Interviewer: The target is an ArsR family transcriptional regulator from Halobacteria, possibly a single domain, and the binder is a 71-residue minibinder.

Target: MRLSTPVDFEILNALSNGRRNTAANLSKIIDRSRSYINTRLPVLADYGLVTRIGPAENSGLYEITDKGLVATANREAYARDDVDFDELVERKVEQRRASDDGDTAGSDGSGPGTDE

Starting binder: SEARKAEDFEREKEEFARFVESGNLPGMRRMGETLIKDLKEDGDDEMLRKIIALYRESLVDLEAHLKKKKQ

In silico complex, binder last:
Amino acid sequence: MRLSTPVDFEILNALSNGRRNTAANLSKIIDRSRSYINTRLPVLADYGLVTRIGPAENSGLYEITDKGLVATANREAYARDDVDFDELVERKVEQRRASDDGDTAGSDGSGPGTDE
Amino acid sequence: SEARKAEDFEREKEEFARFVESGNLPGMRRMGETLIKDLKEDGDDEMLRKIIALYRESLVDLEAHLKKKKQ
């Protein structure tokens, strides 16, 4: 994926509390023009980082996805030439999915590092 | 703010230049039409004029770029 920095991460960070937002509200939060944010939101949705909610294309609500949360948490890696950001994000999304599936009780005898 | 609006415009110029370099006409149209629609809705006539000029110039540059690649 190719992101516009810093604006794409500013959008994602503003959505990271899980609340749905419009471009108009995001414009107020991150101090970017509504028109510019509206050029970015469909691109972020195409990458699977946000989801458009509802049928209206303009002024629609967006919310962040799990992939979007992972991308946001790893934004420093995006600038690194020695890191495949797409692979990193996909790996970390899979890690989140596996952790959720296995419960958080830690009763299944997790890895050796747990006892050391 | 006016400083942020000017900064956003510089970002938009950079994005149009990127569409020219990549030969991405569909992406350029999507961006240009979105900007024009929203600026009309907001009544921002000064920025609308700037964006229309930028979009027209970028379409010319993209067409020239595509011709150069085809030779």

Where do they meet?

Designer: Binder helices 1 and 2 cover a largely helical site, with the target's Tyr36 and Thr39 amid its Arg32, Arg34 and Arg40. All structures and mutation effects here are computed, not measured.

Interviewer: What happens with D8V, E15S and M31S?

Designer: The binder's Asp8 engages target Arg32, Ser33 and Tyr36, its Glu15 grazes target Arg40, and its Met31 rests on target Thr39. Predicted binding is much weaker than at the start. No reliable complex emerges; losing the aspartate's salt bridge and hydrogen bonds may contribute.

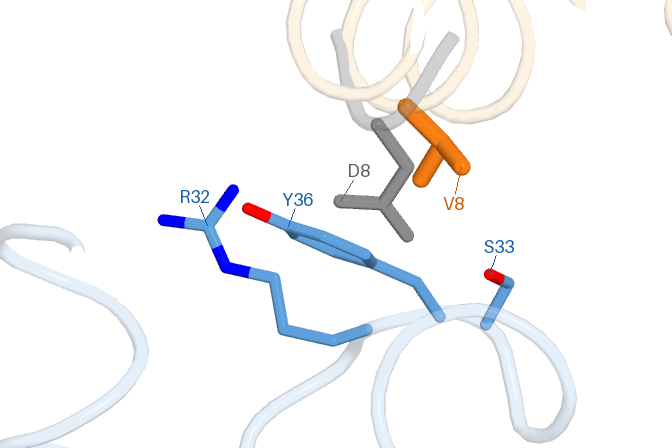
D8V overlaid on the earlier pose, with the old side chain gray, the new one orange, and target Arg32, Ser33 and Tyr36 blue. In every panel, a dashed line is a polar contact in that particular model; the text goes by what most predictions agree on, which may be fewer bonds.

Interviewer: And M31T alone?

Designer: This replaces the helix 2 methionine lying against target Thr39, and is predicted to be strongly deleterious. The binder's placement becomes uncertain, perhaps because short, polar threonine cannot reproduce that packing.

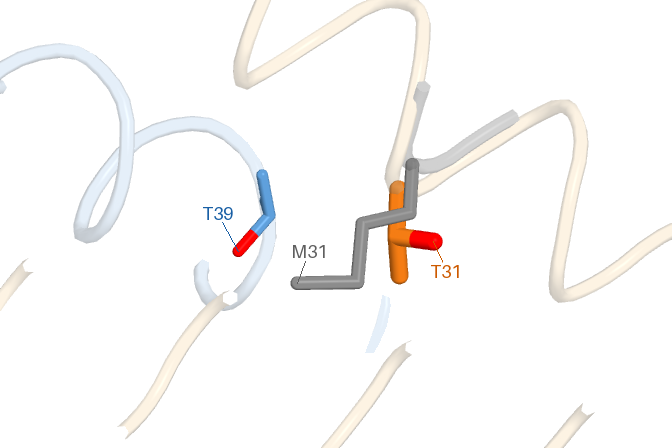
M31T overlaid on the earlier pose, beside target Thr39.

Interviewer: What about E12M with E15D?

Designer: On binder helix 1, Glu12 leans on target Tyr36, and Glu15 just reaches target Arg40. Predicted binding is improved, making this the working design. Met12 keeps the packing, Asp15 hydrogen-bonds to target Tyr36 and forms a salt bridge with target Arg40, and binder Arg30 gains contact with target Pro42. The shorter acid seems better positioned, though either mutation could contribute.

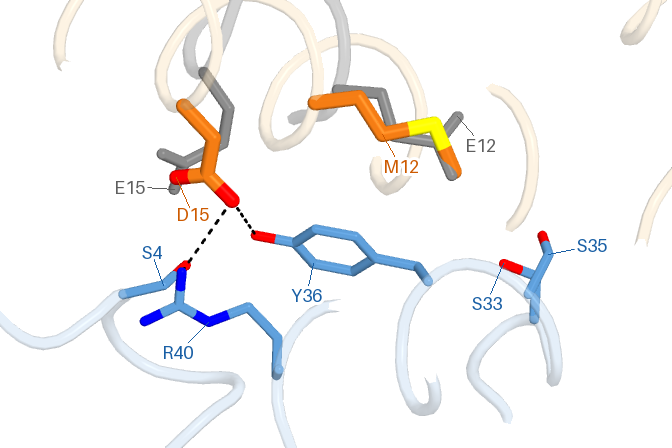
E15D and E12M near target Tyr36 and Arg40.

Interviewer: How do S1D, D15E and L35M fare?

Designer: The binder's Ser1 brushes target Asp31, its Asp15 holds target Tyr36 and Arg40, and its Leu35, in helix 2, covers target Ser35 and Thr39. This mutant is expected to be a much weaker binder than the working design. It has no dependable pose; lengthening the acid may spoil its geometry, but the effects are inseparable.

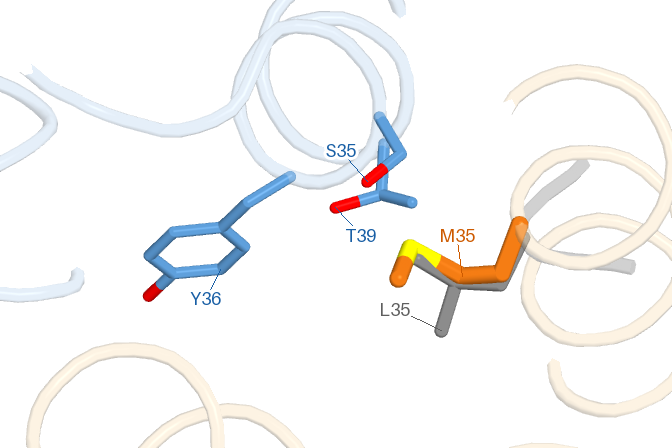
L35M beside target Ser35, Tyr36 and Thr39.

Interviewer: And E14K with F19Y?

Designer: Neither original helix 1 residue steadily touches the target. Predicted binding is greatly improved, and both mutations are kept. Binder Tyr19 only skims target Val43, and Lys14 finds no lasting partner, so the contacts don't explain the gain.

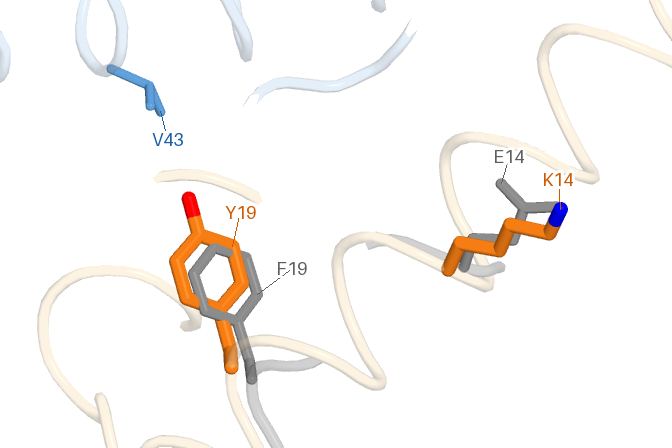
F19Y and E14K, shown with target Val43.

Interviewer: What do D15M and D42E do?

Designer: Binder Asp15 bonds to target Tyr36 and Arg40, while Asp42, on helix 2, pairs with target Arg34. The combination is predicted to be very harmful. No clear binding arrangement remains. Methionine cannot form a salt bridge and glutamate extends the charge further, so either could be responsible.

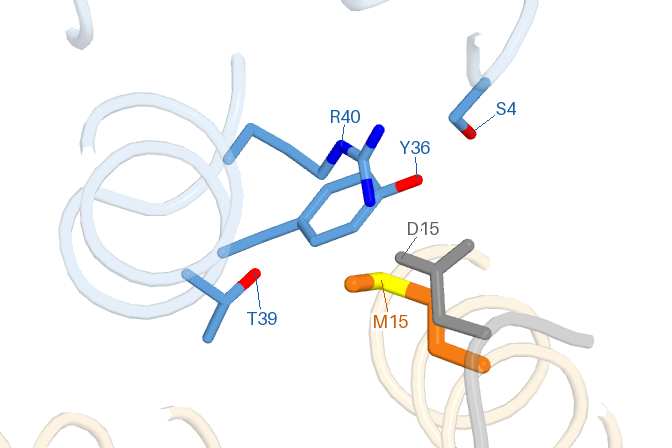
D15M near target Tyr36, Thr39 and Arg40.

Interviewer: What about D8M by itself?

Designer: Binder Asp8 pairs with target Arg32 and hydrogen-bonds to the backbone of target Ser33. Predicted binding is sharply reduced. The complex cannot be modelled reliably, suggesting that this spot needs polar bonds, which neither methionine nor the earlier valine supplies.

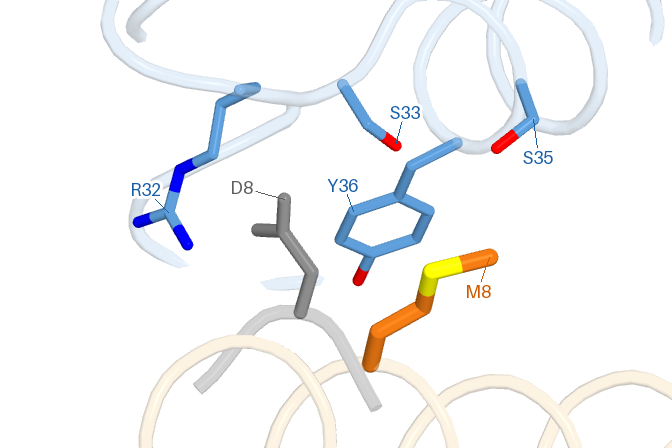
D8M beside target Arg32, Ser33 and Tyr36.

Interviewer: And M12W with L39N?

Designer: Binder Met12 sits against target Tyr36, and Leu39, on helix 2, against target Ser35. Predicted binding is far weaker. Trp12 touches both target residues, but Asn39 hardly reaches the serine. The binder also loses Asp8's salt bridge to target Arg32, Asp15's hydrogen bond to target Tyr36, and Thr34's packing against target Thr39. Added bulk or lost leucine packing may shift the helices.

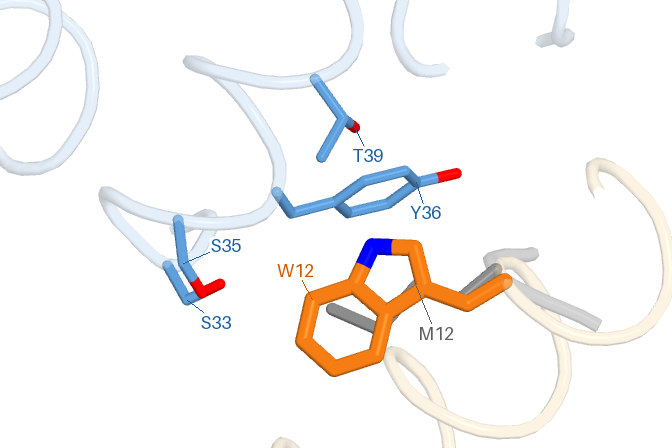
M12W near target Ser35, Tyr36 and Thr39.

Interviewer: How about M12V?

Designer: Exchanging that same methionine beside target Tyr36 is predicted to be roughly neutral, and the working design keeps Met12. Valine still meets the ring, so a small nonpolar side chain apparently suffices.

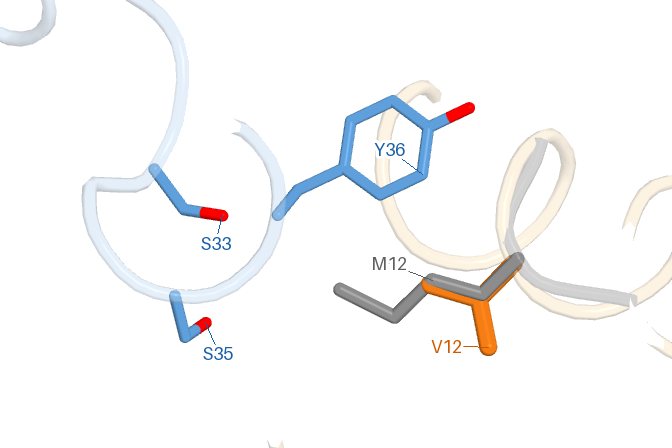
M12V with target Ser33, Ser35 and Tyr36.

Interviewer: What follows from R18L, E21P and R30G?

Designer: Binder Arg18 lies against target Arg2 and hydrogen-bonds to the backbone of target Leu3. Binder Glu21 pairs with that same arginine, while binder Arg30 touches target Pro42 and pairs with target Asp46. The set is predicted to be highly deleterious. Leu18 scarcely meets target Arg2, and the other two lose steady contact. Two salt bridges disappear, and proline and glycine may also destabilize their helices.

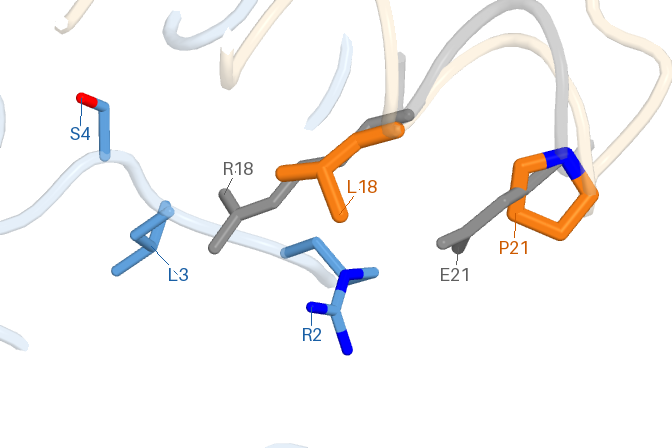
R18L and E21P near target Arg2, Leu3 and Ser4.

Interviewer: And R18F alone?

Designer: Binder Arg18 has that backbone bond, and its positive charge sits near target Arg2. Predicted binding is stronger, so Phe18 joins the working design. Its ring lies against target Arg2, although binder Glu21 loses its salt bridge there. Removing repulsion while retaining packing probably outweighs the lost bonds.

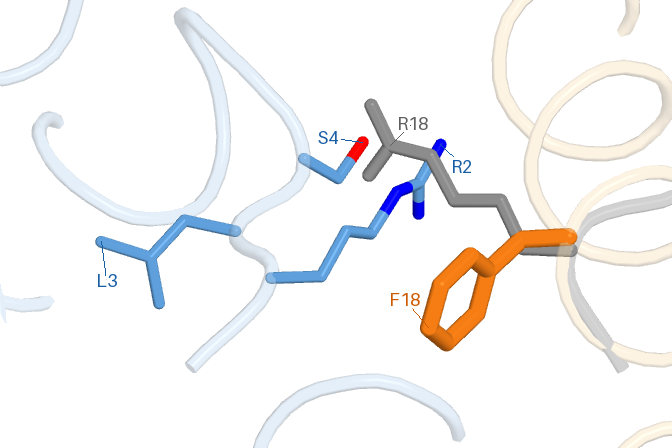
R18F beside target Arg2, Leu3 and Ser4.

Interviewer: What about R4E, E7Q and E41D?

Designer: Early in binder helix 1, Arg4 contacts target Asp31 and Arg32, and Glu7 pairs with the latter. On helix 2, Glu41 pairs with target Arg34. Predicted binding is greatly reduced. No trustworthy pose results, possibly because Glu4 repels target Asp31, Gln7 lacks a charge, or Asp41 falls short.

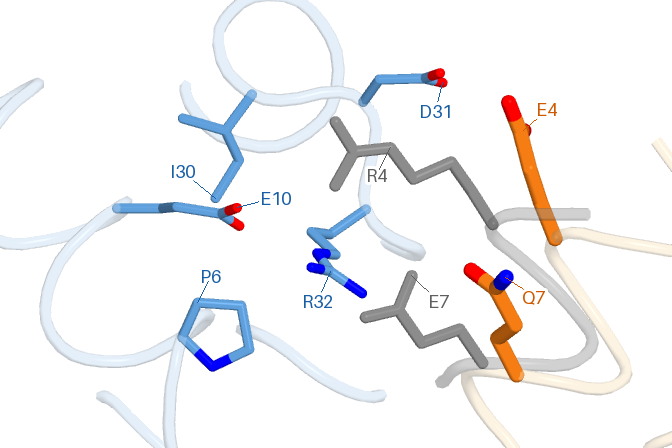
R4E and E7Q overlaid on the earlier pose, near target Asp31 and Arg32.

Interviewer: And M12F with F18Y?

Designer: The binder's Met12 and Phe18 rest on target Tyr36 and Arg2, respectively. This mutant is expected to be a weaker binder. Both replacements keep those partners, but binder Asp15 trades its hydrogen bond with target Tyr36 for one with target Ser4. The tryptophan mutant also loses that tyrosine bond, hinting at crowding from position 12, though neither mutant isolates it.

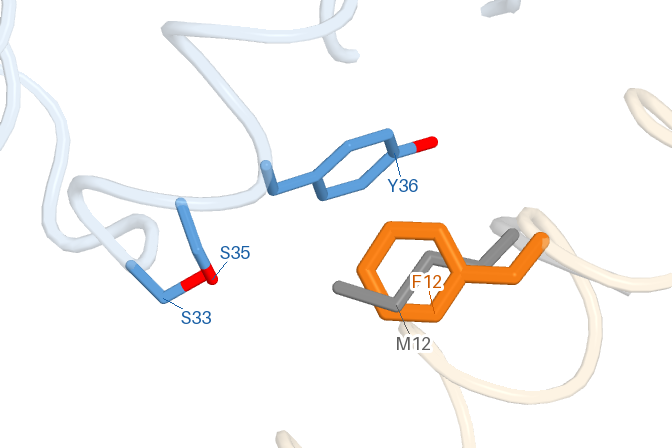
M12F near target Ser33, Ser35 and Tyr36.

Interviewer: How do S1T and E7I fare?

Designer: Ser1, at the binder's tip, now has no steady partner, while its Glu7 forms a salt bridge with target Arg32. The pair is predicted to be very harmful. Thr1 stays unengaged, Ile7 only grazes the arginine, and binder Asp15 adds a hydrogen bond to target Ser4. The missing charge pair is a plausible cause, although two residues change.

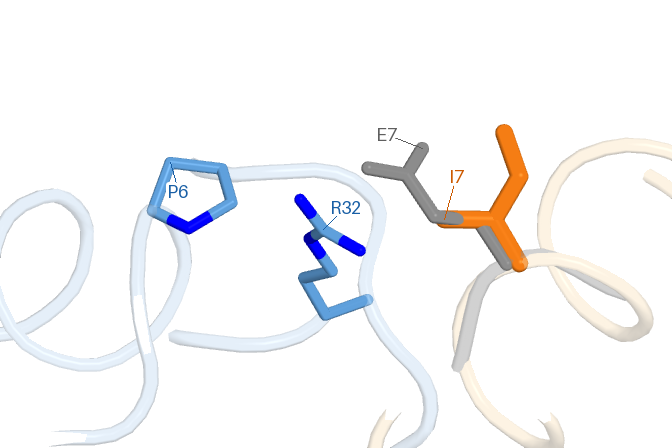
E7I with target Pro6 and Arg32.

Interviewer: What about R11M, K13Q and K70G?

Designer: Binder Arg11 touches target Tyr36 and hydrogen-bonds to the backbone of target Thr5. The lysines, in binder helices 1 and 3, make no lasting target contact. Predicted binding is improved, and all three mutations carry forward. Met11 nestles against target Val7, Arg32 and Tyr36, while Gln13 and Gly70 remain unengaged. Binder Arg4 gains a hydrogen bond to the backbone of target Ile30, and binder Arg30 leaves target Pro42. Uncharged packing beside a target arginine may help, but so might removing the lysines.

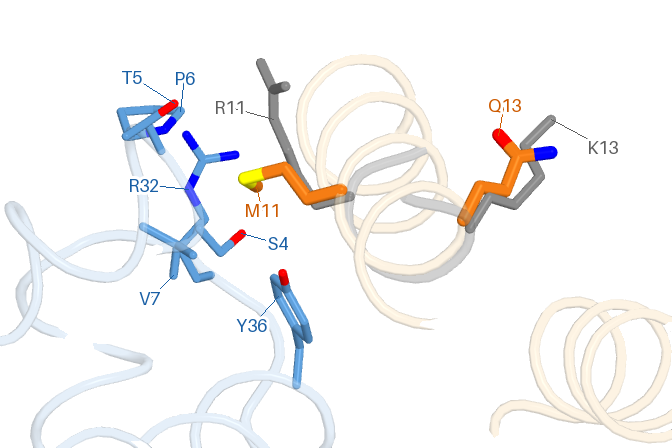
R11M and K13Q, shown with target Val7, Arg32 and Tyr36.

Interviewer: And M12R with D15R?

Designer: Both original binder residues contact target Tyr36, and Asp15 now pairs with target Arg2 and Arg40. Predicted binding is much weaker. The binder finds no convincing placement, probably because the new positive charges face an already positive surface.

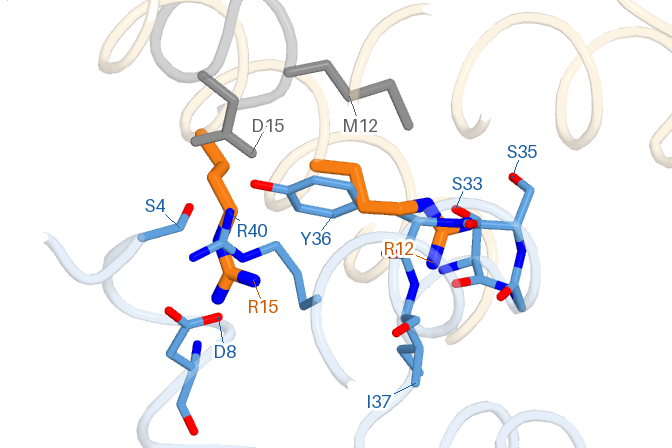
D15R and M12R overlaid on the earlier pose, near target Tyr36 and Arg40.

Interviewer: Which design comes out best overall?

Designer: The one carrying R11M, E12M, K13Q, E14K, E15D, R18F, F19Y and K70G. Its predicted binding is far stronger than at the start, and its interface is modelled with confidence.

Final binder: SEARKAEDFEMMQKDFAFYVESGNLPGMRRMGETLIKDLKEDGDDEMLRKIIALYRESLVDLEAHLKKKGQ

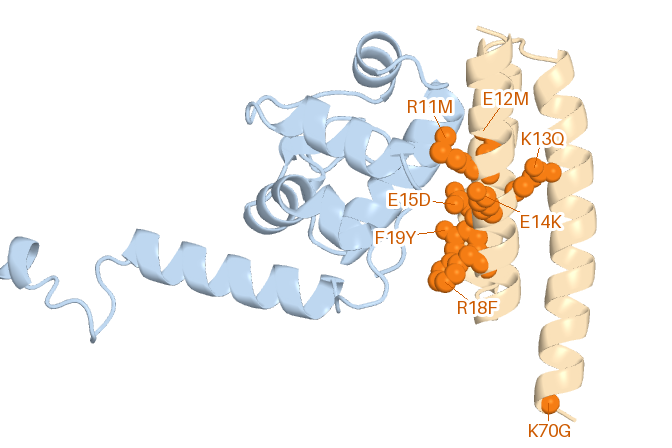
The final complex, with the target pale blue, the binder pale orange, and side chains that differ from the start as orange spheres.

Interviewer: So what does this target want from a binder?

Designer: The predictions favor acids facing its arginines: binder Glu7 and Asp8 at target Arg32, binder Asp15 at target Arg2 and Arg40, and binder Asp38, Glu41 and Asp42 at target Arg34. Conversely, the binder's Arg4 and Arg30 meet target Asp31 and Asp46.

They also favor nonpolar packing around target Tyr36, from binder Met11 and a methionine or valine at position 12, plus binder Phe18 against target Arg2. On helix 2, Met31, Thr34, Leu35 and Leu39 cover the target's Ser35 to Thr39 stretch. Single mutations support Asp8, Met31, Phe18 and the latitude at position 12; the rest relies on grouped mutations or modelled contacts.

The predictions argue against removing those acids, putting positive charges beside target arginines or shrinking Met31 to threonine. More tentatively, they disfavor large rings at binder position 12, and proline or glycine within the contacting helices.